Mutating a nanobody against the toxin YoeB

The starting design was a nanobody modelled against YoeB from the Parcubacteria group, possibly a single domain of that toxin. All structures and outcomes here are model predictions rather than experimental results.

Target sequence: MLIIYPSKKFEKSYKQLPKQIKIKAKQKDLIFRENPFDSRLKTHKLKGELKECYAYSVDYSYRVLFHFINRKTVLYLDIGTHRIYQ

Starting nanobody: QVQLQESGGGLVQAGGSLRLTCALSERNDDINRLGWFRQPPGKEREFVASLLEIIGSTHYTDSVKGRFTISRDNAENTLYLQMNSLKTEDTAVYYCAATKKWSLSERSDVDYWGQGTQVTVSS

Backbone model:
Amino acid sequence: MLIIYPSKKFEKSYKQLPKQIKIKAKQKDLIFRENPFDSRLKTHKLKGELKECYAYSVDYSYRVLFHFINRKTVLYLDIGTHRIYQ
Amino acid sequence: QVQLQESGGGLVQAGGSLRLTCALSERNDDINRLGWFRQPPGKEREFVASLLEIIGSTHYTDSVKGRFTISRDNAENTLYLQMNSLKTEDTAVYYCAATKKWSLSERSDVDYWGQGTQVTVSS
Repeated sequence: MLIIYPSKKFEKSYKQLPKQIKIKAKQKDLIFRENPFDSRLKTHKLKGELKECYAYSVDYSYRVLFHFINRKTVLYLDIGTHRIYQ
Repeated sequence: QVQLQESGGGLVQAGGSLRLTCALSERNDDINRLGWFRQPPGKEREFVASLLEIIGSTHYTDSVKGRFTISRDNAENTLYLQMNSLKTEDTAVYYCAATKKWSLSERSDVDYWGQGTQVTVSS
């Protein structure tokens, strides 16, 4: 089980999400805590300025941006449409 | 609103060093990246370096890698640019920059600018 730390930015962005996206995000968070590379998440490493970061899919449009602090500990940076890191 | 105040510019000979300082007037939890841009004579403002606030990772334009170091002092709420092995091509007005975006590589990414400080590198 991963230990997840939400950043202040993540918490602020999460509060502004539509209710249906919050429900999906909670479901994907449970999958992520068990296996961050589960195929349902489509987890991928980012490039360029965010090469220390990853993203996984909540749904077709929404993503969680995160950073591995270590093998068991993750920092959630942001949540929103995939535009947040483009 | 956060305001950015640069200092530390001046005249320096090629091969020399200079340290720029940017004082931030307040903390702003919405700022994700801080950075430095520069405007050489007769050219447009261009990206130099950035720092991702929350994890401290850095990114540099190719022409300054290995010579310039961006750093952050959270206690003093300041951003630094240490410039070593300066070249005449580094002559420019240097600007502190901040953004609410996760990327800071183009002028259009910038939400807050400083007023600039002149760096002149003579041969």

Residues are numbered sequentially along each chain, not by an antibody scheme, and every mutation was in the nanobody.

In CDR1, D29 and D30 formed salt bridges with the target's helical K8 and K12, while R33 lay against target E49 and hydrogen-bonded to its backbone. In CDR2, I54 rested on the target's strand residues L75 and L77, I55 on its H67, S57 on its E52 and H59 on its E49. In CDR3, W102 covered target L50, L65, L77, D78 and I84 and hydrogen-bonded to D78, while S103 and the backbone of L104 hydrogen-bonded to target E49. Each mutant was built on, and compared with, the best design so far, called the working design.

1. The predicted affinity of H59R came out behind that of the working design. Arginine kept this CDR2 position against target E49 and added a salt bridge, as did nanobody R33, while S105 replaced S103 as a hydrogen-bond donor to E49. A long, flexible side chain may have fitted less well than the compact ring, despite the charge pairing.

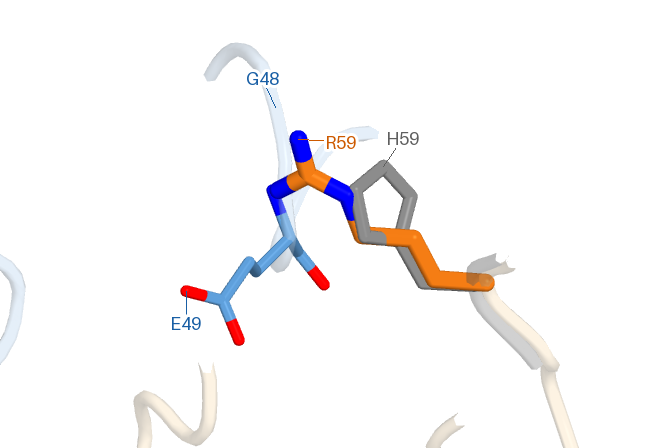
H59R beside target G48 and E49, with the old side chain in gray, the new one in orange and target residues in blue. Throughout, dashed lines are the polar contacts of just the one model drawn; a bond that most other predictions lack is treated as absent in the text.

2. Applied to this nanobody, W102L was predicted to be detrimental to binding. Leucine still reached target L50 and L65 but lost L77, D78 and I84. It probably covered too little of this largely hydrophobic patch, and it lacked the indole NH that can donate a hydrogen bond to D78.

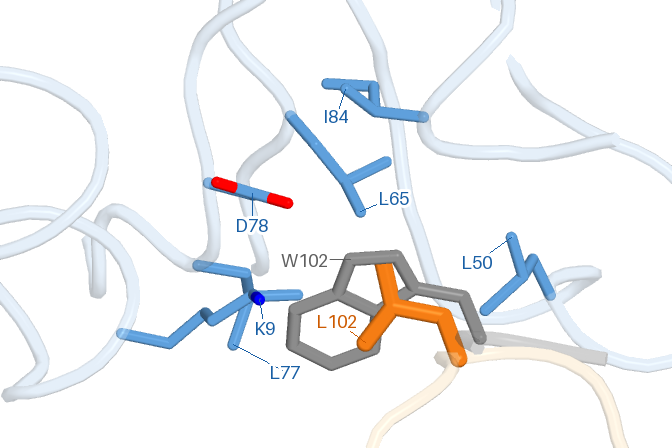
W102L with target L50, L65, L77, D78 and I84.

3. I'd call W102G+S103D a heavy loser for predicted binding. The mutant could not be placed reliably on the target. Glycine removed the large CDR3 ring, and aspartate put a negative charge where serine had bonded to target E49. Either could have hurt.

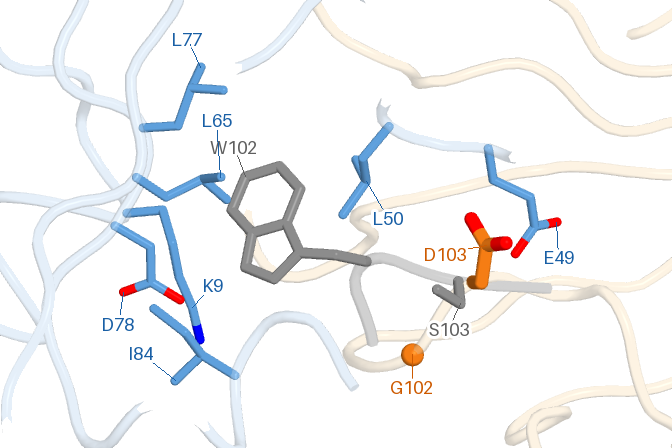
W102G+S103D laid onto the earlier design's pose, with target E49, L50, L65, L77 and D78.

4. Following W102V, the complex was predicted to be far less stable. Again no dependable binding mode emerged, so shrinking this residue was sufficient by itself. Valine is hydrophobic, but was presumably too short to span the patch from target L50 to D78.

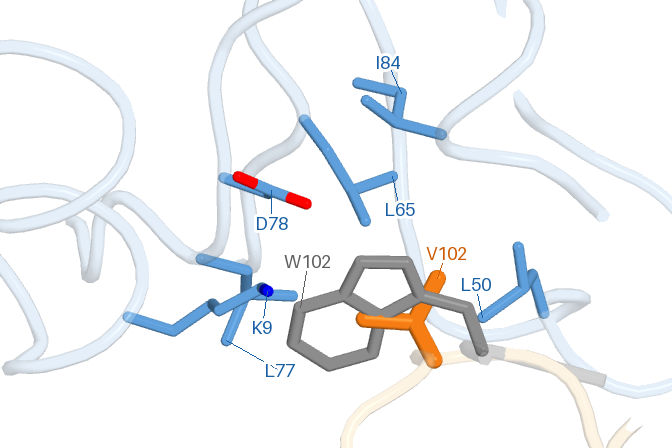
W102V with target L50, L65, L77, D78 and I84.

5. S57V was predicted to bind about as well as the working design. Valine kept this CDR2 position on target E52 and also reached K51, to which nanobody T58 gained a backbone hydrogen bond. Extra contact with these charged loop residues apparently offered little, and the mutation was not kept.

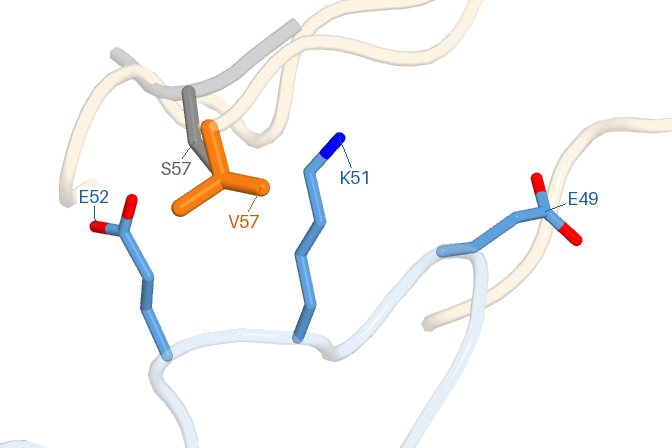
S57V beside target E49, K51 and E52.

6. The computed affinity of S103A came out about even with the working design's. Alanine traded the serine's hydrogen bond to target E49 for simple packing, suggesting that this CDR3 hydroxyl was dispensable. Serine stayed.

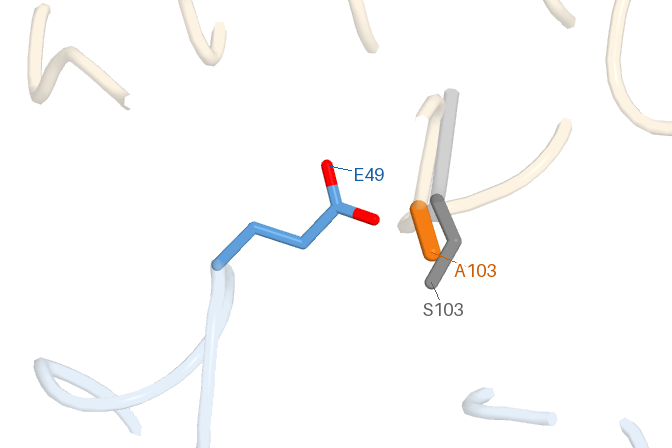
S103A beside target E49.

7. W102Y was predicted to be neutral for binding. Tyrosine lost target L77 and I84 but kept L50, L65 and D78, including the hydrogen bond. Nearby, nanobody R33 and S105 gained polar contacts with target E49 as S103 lost its own. A large aromatic ring with a donor seemed to meet this site's needs, though tryptophan was retained.

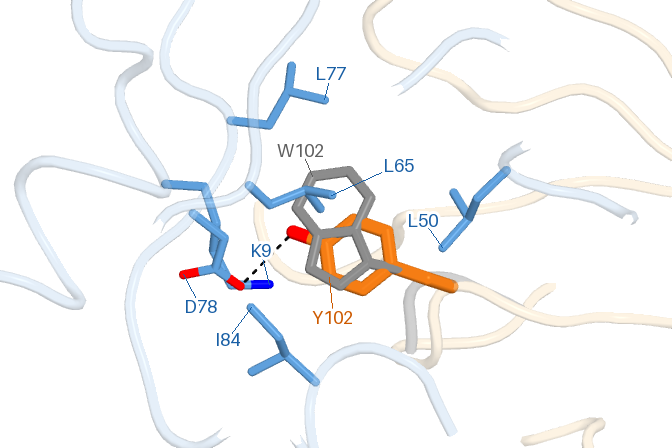
W102Y with target L50, L65, L77, D78 and I84.

8. I'd call N32L a winner for predicted binding. The CDR1 asparagine had only grazed target K9, whereas leucine packed against it, and nanobody D29 gained packing on target K8. Lysine has a long hydrocarbon stem, which probably suited a nonpolar neighbour. This mutant became the working design.

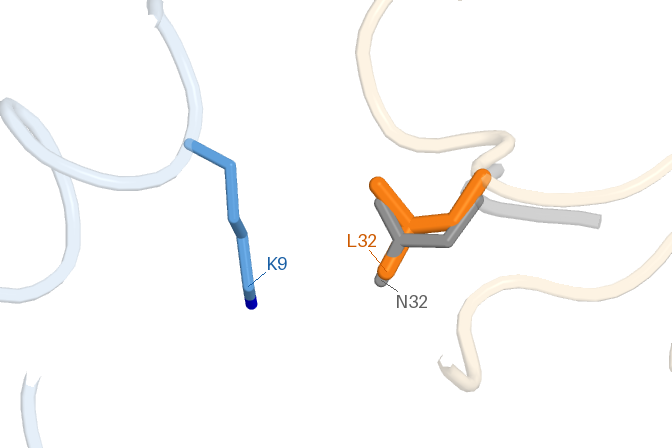
N32L beside target K9.

9. Following R33Q, the modelled complex was far less stable. The mutant had no trustworthy placement on the target. The CDR1 arginine had lain along target E49 and bonded to its backbone, and the shorter, uncharged glutamine presumably could not hold that acidic loop in the same way.

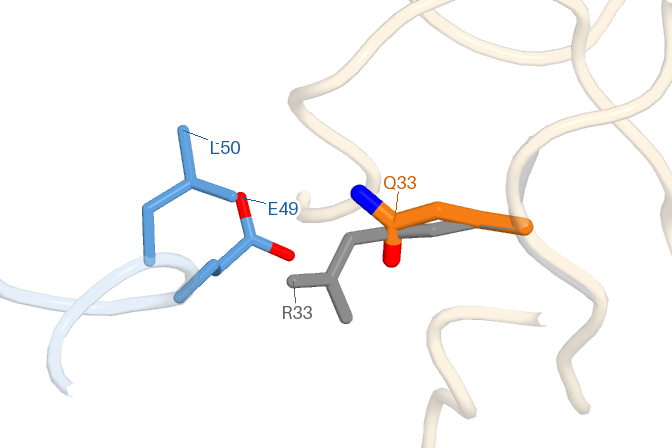
R33Q laid onto the earlier design's pose, with target E49 and L50.

10. H59K was predicted to be a worse binder than the working design. Lysine lay against target E49 without a salt bridge, although nanobody R33 gained one. Nanobody S57 left target E52, S103 lost its hydrogen bond, and D109 came close to the like-charged E49. As with arginine, a flexible cation seemed a poor replacement for histidine.

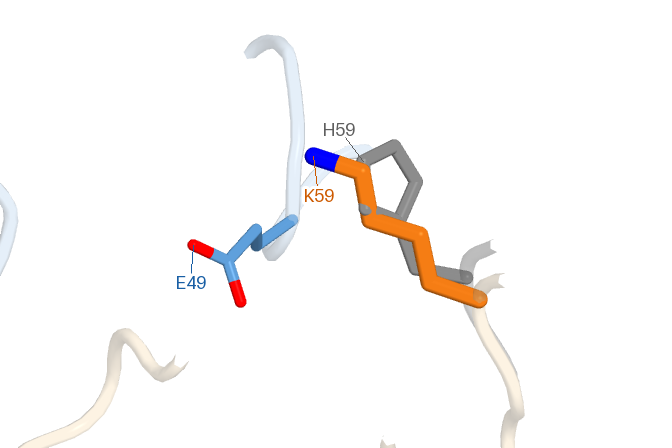
H59K beside target E49.

11. The predicted affinity of S105R came out level with the working design's. The CDR3 serine had scarcely met target E49, while arginine packed on it and formed a salt bridge. The cost of desolvating and ordering the arginine may have offset that gain. Serine stayed.

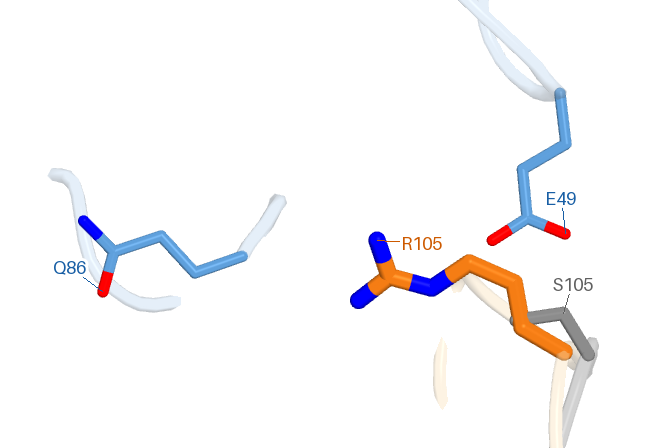
S105R near target E49 and Q86.

12. Applied to the design carrying N32L, W102L was predicted to be highly detrimental to binding. Leucine kept target L50 and L65 and reached Y85, but gave up K9, L77 and D78, hydrogen bond included. New backbone hydrogen bonds from nanobody T58 and S105 evidently did not make up for the missing ring.

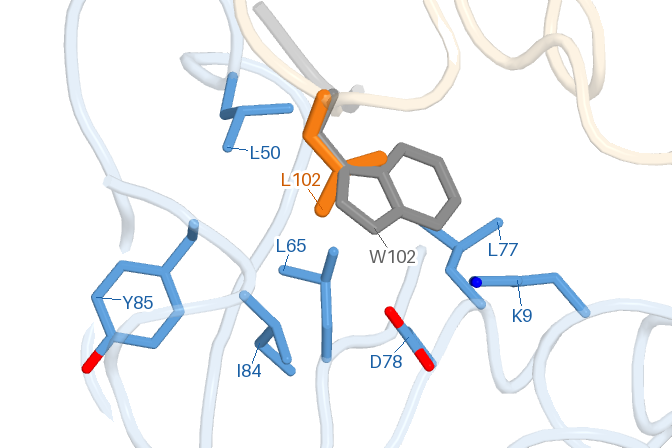
W102L with target K9, L50, L65, L77, D78 and Y85.

13. I'd call D109N a winner for computed binding. The CDR3 aspartate had no consistent target contact, and asparagine only brushed target Q86. Elsewhere, nanobody R33 gained a salt bridge and S50 a hydrogen bond to target E49, and H59 reached target G48, although CDR1 lost packing on target K8 and K9. Removing a negative charge near E49 may have eased repulsion and freed R33 to pair with it. D109N joined the working design.

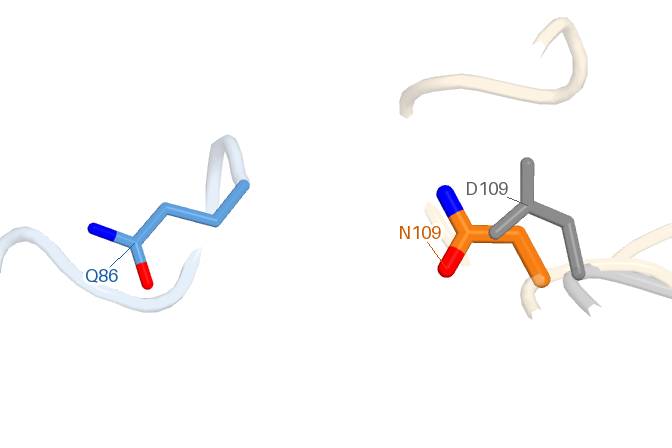
D109N near target Q86.

14. Following K101R+S103V, the complex was predicted to be more stable. In CDR3, arginine hydrogen-bonded to the backbone of target Q86, where lysine had made no lasting contact. Valine settled onto target L50, which serine had only skimmed. Nanobody N109 also bonded to the Q86 backbone, and L32 regained target K9. Both arginine's reach and valine's hydrophobicity could have helped, but neither mutation was tested alone. Both were carried forward.

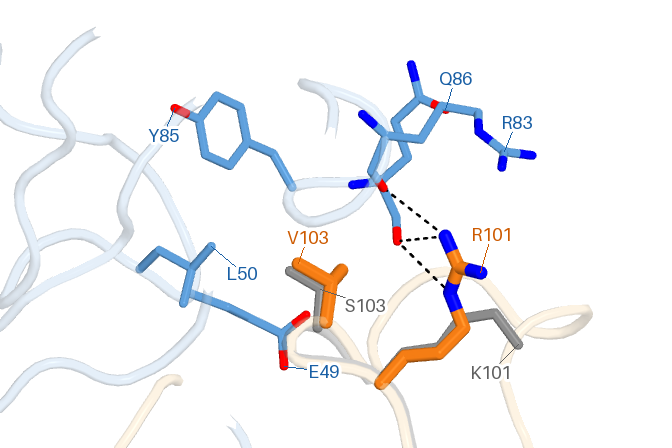
K101R+S103V with target E49, L50, Y85 and Q86.

15. D29Q+S57N was predicted to be about as good a binder as the working design. In CDR1, glutamine gave up the salt bridge to target K8. In CDR2, asparagine stayed on target E52 and added a hydrogen bond to the E49 backbone. The effects may have cancelled, or both may have been small. Neither mutation was kept.

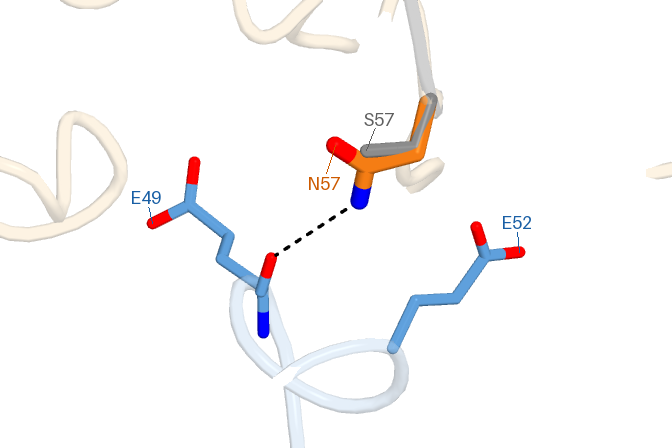
S57N beside target E49 and E52.

16. The predicted affinity of D30Y+R33Y came out far behind the working design's. The CDR1 tyrosines packed on and hydrogen-bonded to target K12 and E49 respectively, but both salt bridges disappeared. Nanobody L32 and W102 also left target K9, and V103 left target L50. Given R33Q, loss of the arginine was the likelier cause, though D30Y could have contributed.

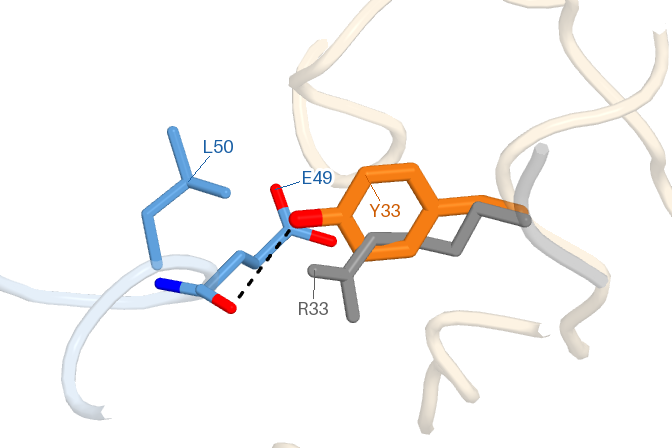
R33Y beside target E49 and L50.

17. S105P was predicted to be detrimental to binding. By now the CDR3 serine bonded to target E49 through both backbone and side chain. Proline, with neither an amide NH nor a hydroxyl, could only pack there, and nanobody N109 lost its bond to target Q86. The missing donors or a stiffened loop could explain the result.

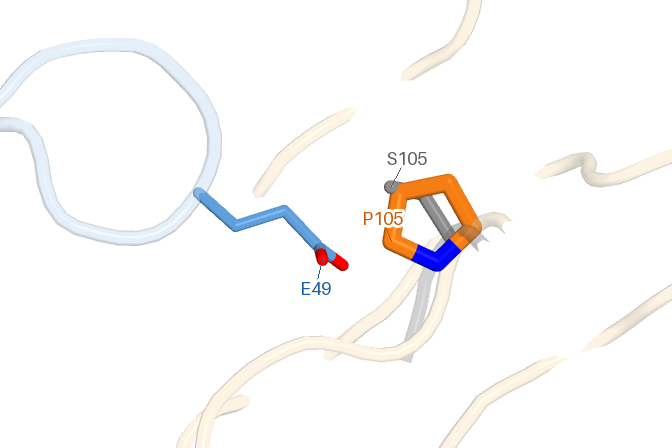
S105P beside target E49.

18. I'd call D30R+L104I neutral for predicted binding. In CDR1, arginine replaced the salt bridge to target K12 with a like-charge approach, while isoleucine in CDR3 kept the backbone hydrogen bond to target E49. Nanobody L32 and N109 lost their contacts as V103 gained one with E49. Tolerance of a charge reversal suggested that the K12 pairing mattered little, unless isoleucine compensated. The working design was unchanged.

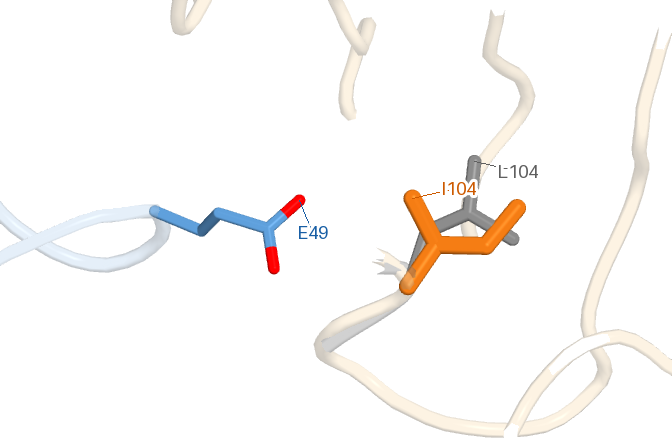
L104I beside target E49.

19. Following L104K+N109L, the modelled complex was far less stable. In CDR3, lysine packed on target L50 and Y85 and bonded to E49 backbone to backbone, while leucine could not keep asparagine's hydrogen bond to target Q86. The nanobody shifted, with R33 losing its packing and backbone bond to target E49, and I54 leaving target L75 while gaining S7. That rearrangement probably did the damage, but it could not be assigned to either mutation.

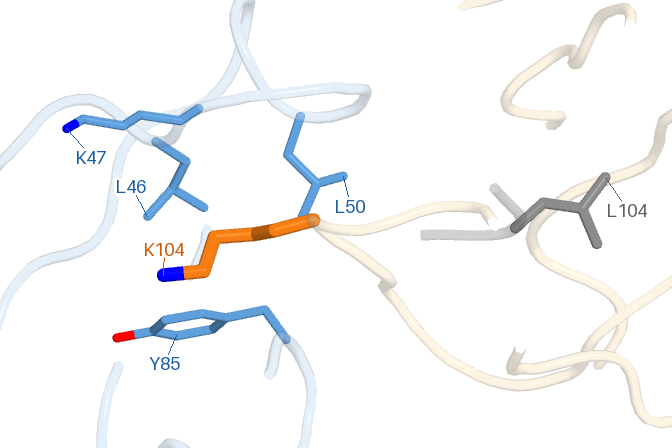
L104K, with the old binder laid onto the new pose, near target L46, K47, L50 and Y85.

The best design overall was mutant 14, carrying N32L+K101R+S103V+D109N. It was predicted to bind far better than the starting nanobody, with a confidently modelled interface.

Final nanobody: QVQLQESGGGLVQAGGSLRLTCALSERNDDILRLGWFRQPPGKEREFVASLLEIIGSTHYTDSVKGRFTISRDNAENTLYLQMNSLKTEDTAVYYCAATKRWVLSERSNVDYWGQGTQVTVSS

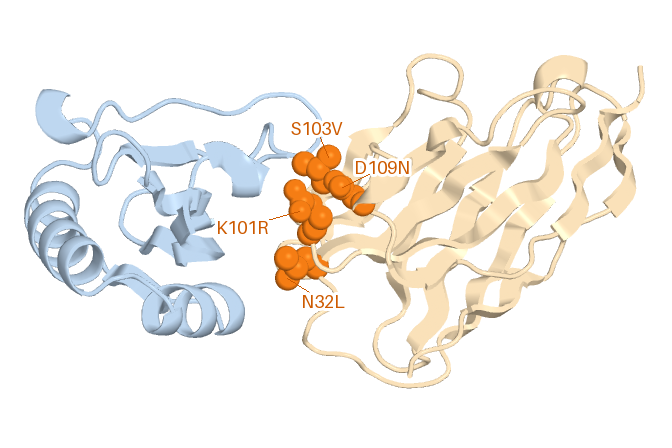
The final complex, with the target in pale blue, the nanobody in pale orange and side chains that differ from the start as orange spheres.

The predictions favored two main anchors on the nanobody. One was a large aromatic donor at 102, tryptophan or tyrosine, covering target L50 and L65 and bonding to D78. The other was arginine at 33 against target E49, which was also surrounded by nanobody H59, S50 and the backbone of 104 and 105.

Around these anchors, the models favored leucine at 32 against target K9, neutral asparagine at 109 near target Q86, and, as a pair, arginine at 101 and valine at 103 reaching target Q86 and L50. Nanobody I54 and I55 supplied hydrophobic contact with the target's strands but were never varied. Position 57 was tolerant, as 29 and 30 appeared to be in some double mutants.

The predictions argued against small or aliphatic residues at 102, replacing R33, long cations at 59, proline at 105 and the L104K+N109L pair. Although E49 is acidic, adding positive side chains at 59 or 105 brought no predicted gain in binding, whereas removing the nanobody's nearby negative charge did.